Designing a minibinder against a BrnT family toxin

The surface covered by this binder, on a BrnT family toxin from a Deltaproteobacteria bacterium, consisted mainly of a hydrophobic patch of beta sheet, with an arginine-rich loop on one side and a positively charged helix on the other. The 90-residue minibinder laid two helices and a loop across it.

Target sequence: MRFRELEAEWDDDNIEHIARHGVTPEEVEEIVYEDCYPSWIVRGRRRGIKETRWTVFGQTCAGRYLIAVIAPYTQRGVWRAVTARDMEHHTRRRYQQWRRS

Starting binder: LLAELGVRFDLAALASDNPEIGLANMAAMAADEYARREGNLSPETLWRIFIELLEELREAYDRWEEEQERAGRIEGMTDSEKVRAFARSL

A model of the two together, with the target as the first chain:
Amino acid sequence: MRFRELEAEWDDDNIEHIARHGVTPEEVEEIVYEDCYPSWIVRGRRRGIKETRWTVFGQTCAGRYLIAVIAPYTQRGVWRAVTARDMEHHTRRRYQQWRRS
Amino acid sequence: LLAELGVRFDLAALASDNPEIGLANMAAMAADEYARREGNLSPETLWRIFIELLEELREAYDRWEEEQERAGRIEGMTDSEKVRAFARSL
Repeated sequence: MRFRELEAEWDDDNIEHIARHGVTPEEVEEIVYEDCYPSWIVRGRRRGIKETRWTVFGQTCAGRYLIAVIAPYTQRGVWRAVTARDMEHHTRRRYQQWRRS
Repeated sequence: LLAELGVRFDLAALASDNPEIGLANMAAMAADEYARREGNLSPETLWRIFIELLEELREAYDRWEEEQERAGRIEGMTDSEKVRAFARSL
């Protein structure tokens, strides 16, 4: 919803970071934009860091279950991936049940 | 809510380079225990419980991290090491 007006900003650093978990920029964009399946997006905050971060629980169009942390930079019209990786089994179970309900 | 569940966290599953993901995994483990104890919960209710547990864990983690910093016990720790140490403290 709010991220549909923002463009994904990728550079070598964040591409390489998510590649450590076998995740591509396209896969993160798919869950952020909800291209194929609905996502749950929760506002996150870490002590000592004032930037807003969001945790995204979603499934890619190819069927992969991902969790991602993203940060919006609305004045620049973009969002950036902080990290992304496969859901742990317990988390996948929670997401799958929620989505089927 | 969290303290009443007595969750045993799978520390190997908490090896994450980001606290937000580790805490989400902990919340999911706790939600599974909650579901086992309560039974007959709708998926919507269980998802709401999961989100509540995640928020509880974030607050507890922030307090734990602050305490460790004041005590000088946090220098040089990676985010993964912090999440696992936090989980052990529960």

Each mutant was made from the current lead, initially the starting binder, and compared with it. All structures and outcomes were computational predictions, and nothing was measured in a lab.

Ala24 to Leu, in the binder's first helix, was predicted to be harmful. Alanine rested against the target's Phe57, and leucine also reached the neighbouring Thr55 and Ile67. Extra hydrophobic contact often helps, but this spot may have had too little room for it.

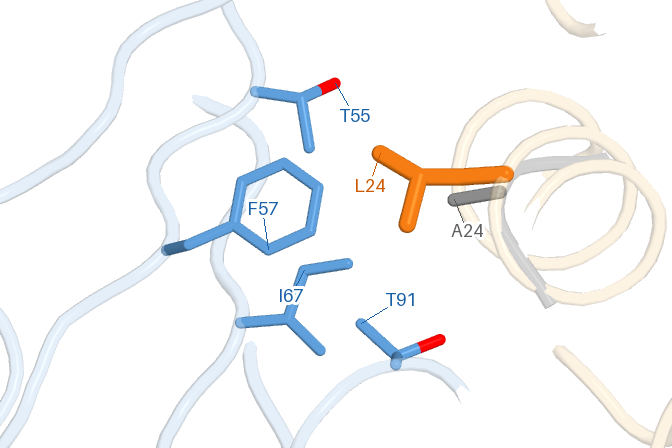
Ala24 to Leu near the target's Thr55, Phe57 and Ile67, with the old side chain gray, the new one orange and target residues blue. Only one of the repeated predictions is pictured each time, with dashes for its possible hydrogen bonds; only those that persist from model to model count as bonds in the text.

Glu65 to Trp, in the second helix, was also predicted to be harmful. Glutamate formed a salt bridge with the target's Arg47, whereas tryptophan found no lasting partner, and the binder's Glu69 lost its own bridge to that arginine. A bulky, uncharged ring seemed a poor match for the basic loop.

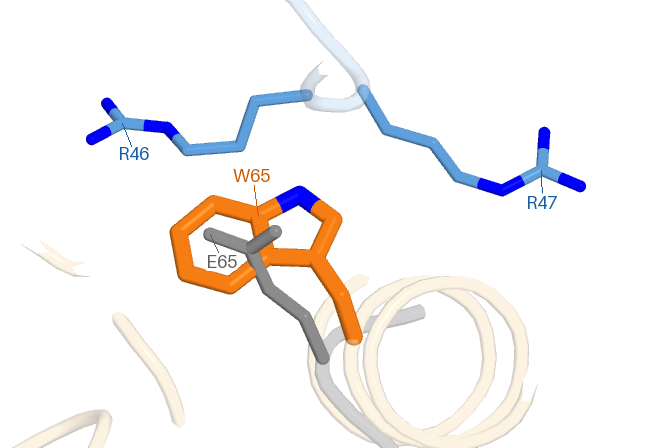
Glu65 to Trp beside the target's Arg46 and Arg47.

Changing Phe50 to Tyr in the same helix came out as harmful in the prediction. The ring stayed against the target's Phe57 but lost contact with its Arg94. The added hydroxyl may have been hard to accommodate in a largely nonpolar space.

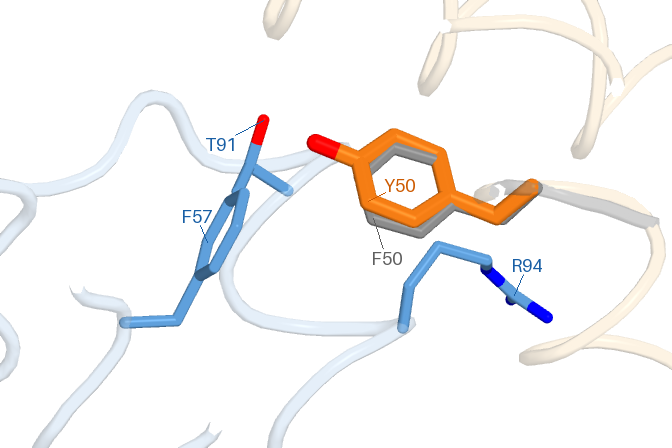
Phe50 to Tyr with the target's Phe57, Thr91 and Arg94.

Glu20 to Lys, in the first helix, was predicted to be very harmful. Glutamate had touched the target's Gly44 and Val69 and hydrogen bonded to the backbone of its Arg45. The mutant could not be placed reliably, so its contacts were unknown, but repulsion from the arginine-rich loop was a plausible cause.

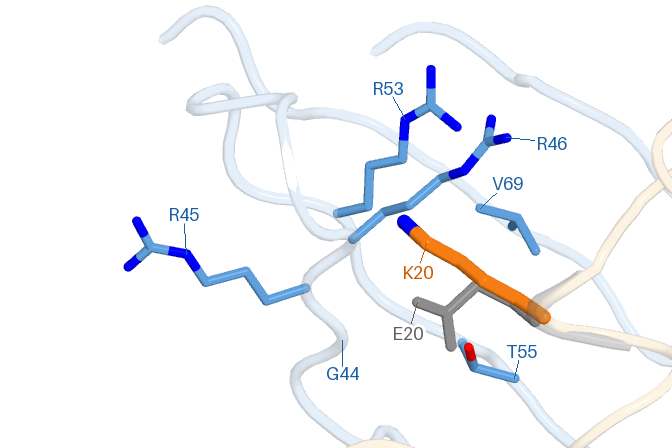
Glu20 to Lys, overlaid on the earlier design's pose, near the target's Gly44, Arg45, Arg46, Arg53 and Val69.

Glu44 to Arg, early in the second helix, was predicted to be helpful. Glutamate lay against the target's Ser101, while arginine only grazed it, so the contacts did not explain the gain. This mutant became the current lead.

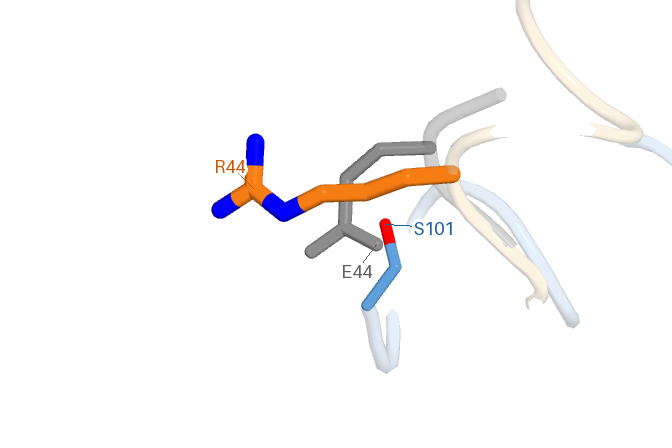
Glu44 to Arg beside the target's Ser101.

For Asp32 to Asn, in the first helix, the predicted effect was very harmful. Aspartate sat against His90 of the target helix and formed salt bridges with its Arg93 and Arg94. Asparagine managed only a hydrogen bond to Arg94. Because the two side chains are nearly the same size, the missing charge was the likely cause.

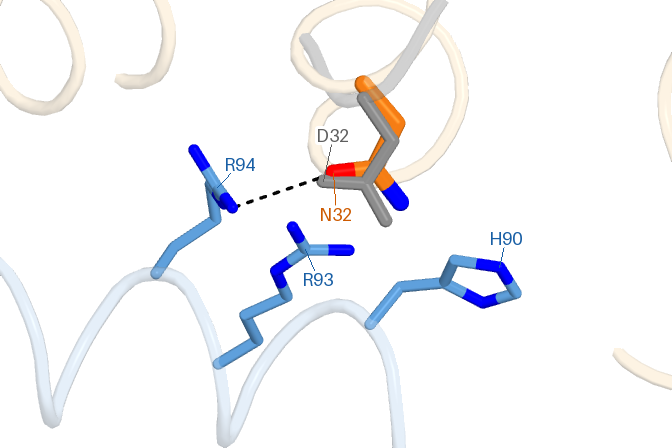
Asp32 to Asn with the target's His90, Arg93 and Arg94.

Ala28 to Asn, one helical turn away, was likewise predicted to be very harmful. Asparagine kept alanine's contacts with the target's His90 and Thr91 and added hydrogen bonds to Thr91 and Arg94. However, the binder's Glu20 lost its backbone hydrogen bond to the target loop, suggesting that the larger side chain had nudged the helix out of position.

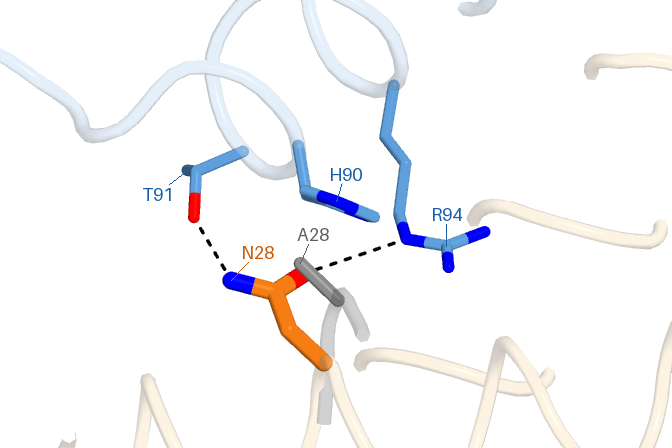
Ala28 to Asn facing the target's His90, Thr91 and Arg94.

Switching Glu20 to Arg was very harmful in the model. Glutamate had nestled against the target's Gly44, Arg45 and Val69, but with arginine no trustworthy arrangement of the complex emerged. Together with the lysine result, this suggested that the site disfavored positive charge.

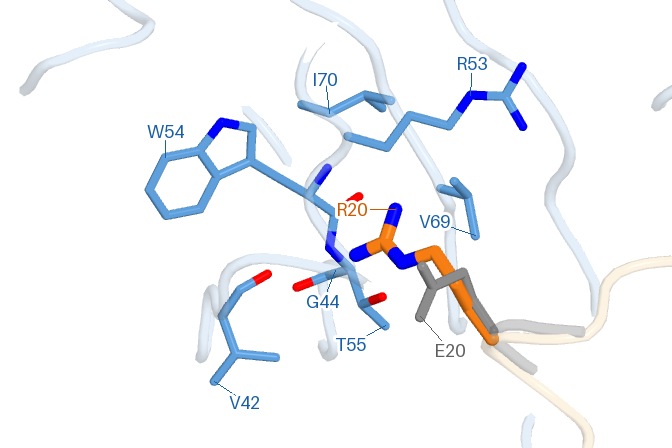
Glu20 to Arg, overlaid on the earlier design's pose, near the target's Gly44, Arg53, Thr55 and Val69.

Ala28 to Leu was predicted to be very harmful. Leucine kept contact with the target's Thr91 and traded its His90 for Arg94, while the binder's Glu20 again lost its backbone hydrogen bond. A polar and a nonpolar replacement had now both fared badly, which pointed to size as the problem.

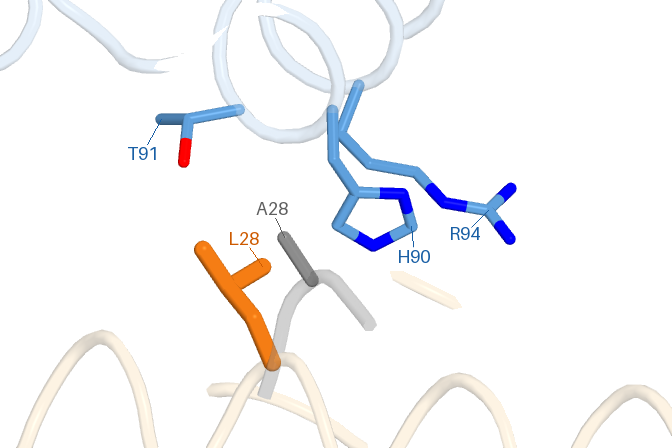
Ala28 to Leu beside the target's His90, Thr91 and Arg94.

Shortening Glu65 to Asp was predicted to be harmless, with no real gain, so the current lead stayed. In that lead, glutamate bridged to the target's Arg45 and Arg47. Aspartate merely brushed Arg45, and the binder's Glu69 lost its bridge too. These particular pairings thus seemed dispensable, and tryptophan's earlier penalty may have come from its bulk or lack of charge.

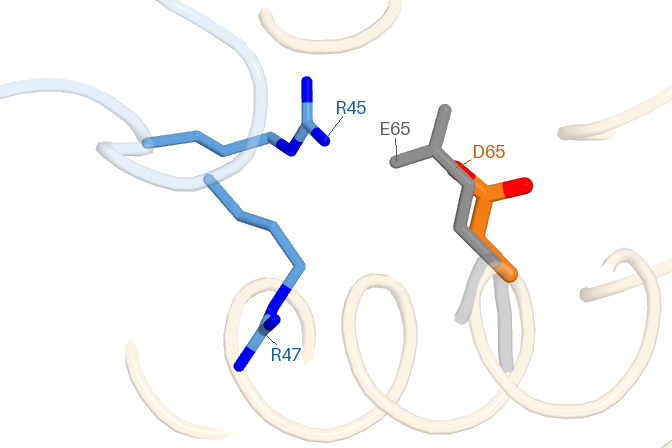
Glu65 to Asp with the target's Arg45 and Arg47.

Leu54 to Asn, in the second helix, registered as very harmful in the prediction. Both side chains only skimmed the target's Val42, so direct contact explained little. Elsewhere, the binder's Glu20 and Arg58 lost contacts with the target loop while new salt bridges formed along it. Leucine may have supported the binder's own fold, a job poorly suited to polar, helix-weakening asparagine.

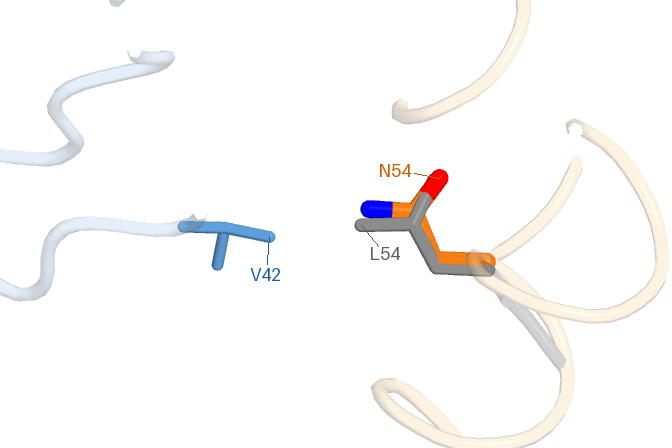
Leu54 to Asn near the target's Val42.

Changing Asn18 to Phe, in the binder's loop, was predicted to be helpful. Asparagine touched only the target's Thr83, whereas the ring also reached its His17 and Val82, probably covering more nonpolar surface. The binder's Glu20 also exchanged its backbone hydrogen bond for a salt bridge with the target's Arg53. Phe18 joined Arg44 in the current lead.

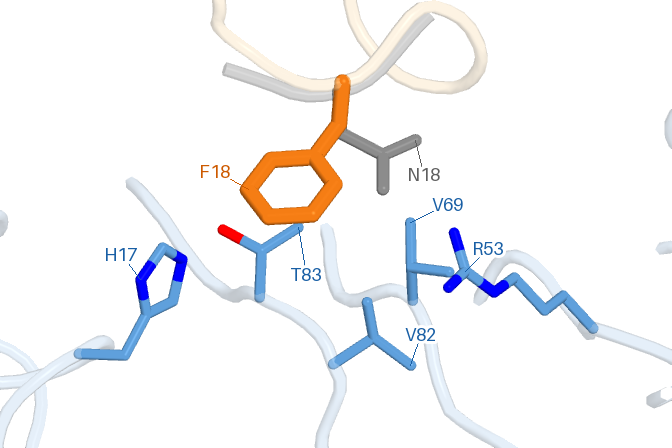
Asn18 to Phe among the target's His17, Arg53, Val82 and Thr83.

Ala28 to Leu, repeated on this new background, was again predicted to be very harmful. Leucine kept the target's His90 and Thr91 and added Arg94, but the binder's Asn25 lost its hold on the target's Glu88 and Thr91. Crowding remained the simplest reading.

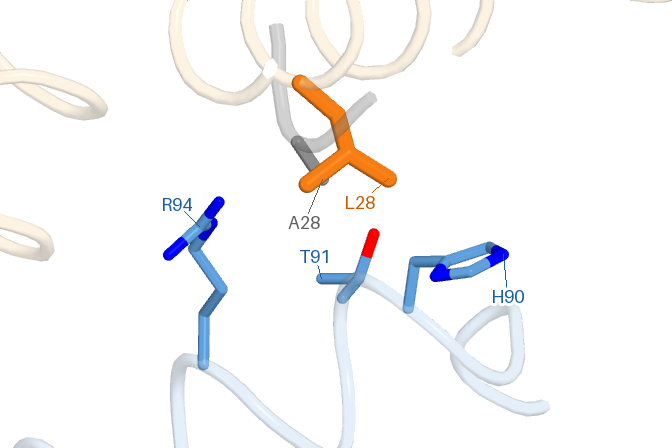
Ala28 to Leu with the target's His90, Thr91 and Arg94.

With Glu20 to Gln, the computed effect was harmful. Glutamine still touched the target's Val69 and Arg53, but glutamate's salt bridges to Arg46 and Arg53 were gone. Removing the charge appeared to cost less than reversing it had in earlier leads, consistent with a preference for an acid here.

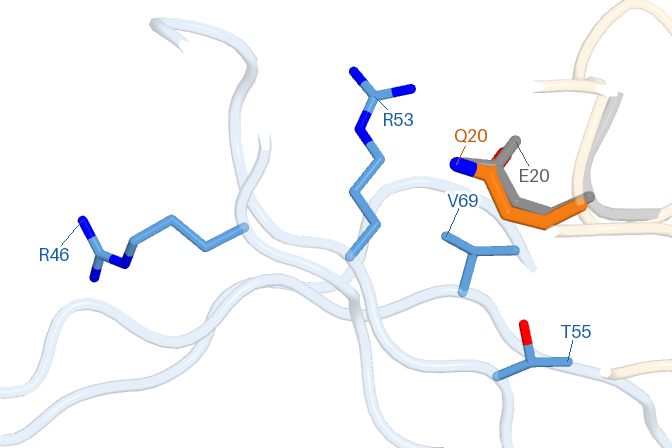
Glu20 to Gln near the target's Arg46, Arg53 and Val69.

Ser16 to Asp, in the binder's loop, was predicted to be helpful. Neither residue made more than glancing contact with the target's Arg85, but the binder's adjacent Asp17 gained a salt bridge to it and a hydrogen bond to the target's Thr83. The benefit may have been indirect, through a repositioned loop or added negative charge near a basic surface. Asp16 was carried into the current lead.

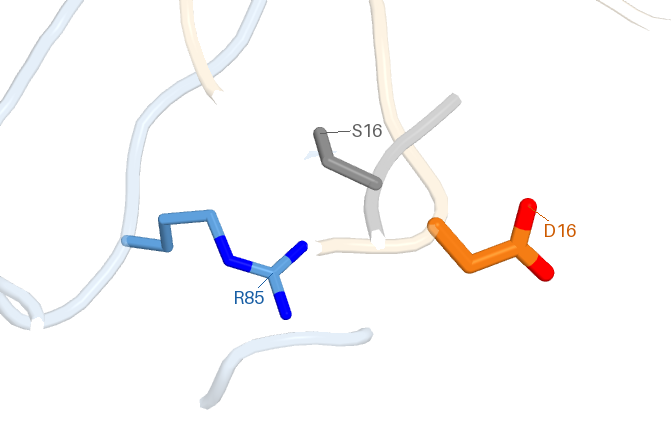
Ser16 to Asp beside the target's Arg85.

Ala13 to Met, in the same loop, was modelled as harmful. Alanine touched the target's Glu88, and methionine extended to its His89 and His90 as well. Meanwhile the binder's Asp17 let go of the target's Thr83, so the longer side chain may have disturbed the loop's fit.

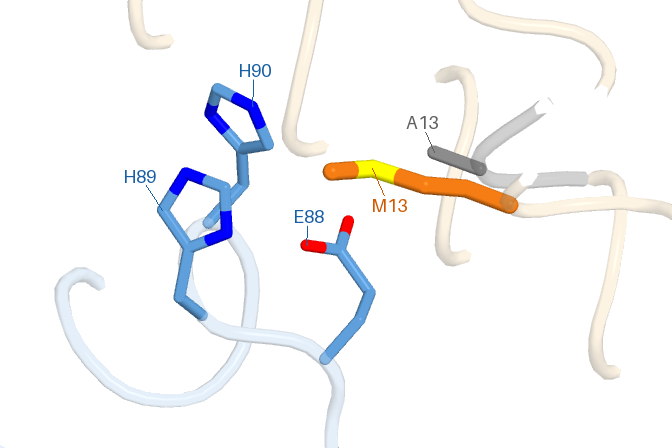
Ala13 to Met with the target's Glu88, His89 and His90.

Trp47 to Tyr, in the second helix, was predicted to be very harmful. Tryptophan spanned the target's sheet and helix, touching Trp40, Phe57, Arg94, Tyr95 and Trp98. Tyrosine retained only Trp40 and Trp98, apparently because its smaller ring could not fill this aromatic pocket.

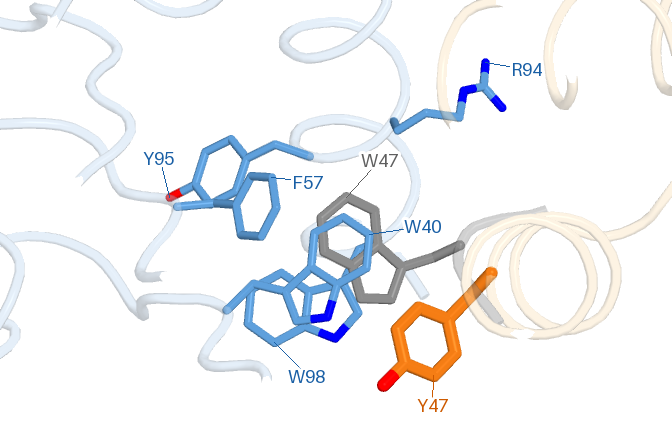
Trp47 to Tyr among the target's Trp40, Phe57, Arg94, Tyr95 and Trp98.

The best design overall combined Ser16 to Asp, Asn18 to Phe and Glu44 to Arg. It was predicted to be far better than the starting binder, and its interface was modelled with confidence.

Final binder: LLAELGVRFDLAALADDFPEIGLANMAAMAADEYARREGNLSPRTLWRIFIELLEELREAYDRWEEEQERAGRIEGMTDSEKVRAFARSL

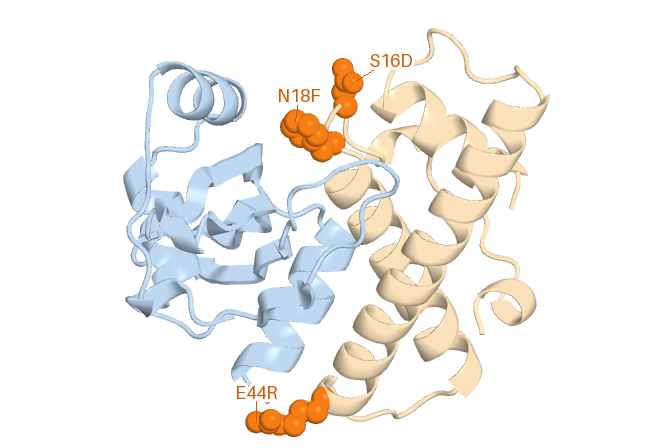
The final complex, with the target pale blue, the binder pale orange and side chains that differ from the start as orange spheres.

Against this target, the predictions favored an aromatic centre flanked by acids. On the binder, that meant tryptophan at 47 between the target's sheet and helix, phenylalanine at 50 against its Phe57, and phenylalanine at 18 over its Val82 and Thr83. Negative charge mattered most at binder positions 20 and 32, both facing target arginines. Aspartate was also favored at 16, and either acid served at 65. Arginine at 44 was an exception to the acidic trend that the contacts left unexplained.

The predictions also favored keeping the binder's alanines at 13, 24 and especially 28, along with leucine at 54. They weighed against neutralizing Asp32, neutralizing or reversing Glu20, shrinking Trp47, and enlarging those alanines, even where a bigger side chain touched more of the target.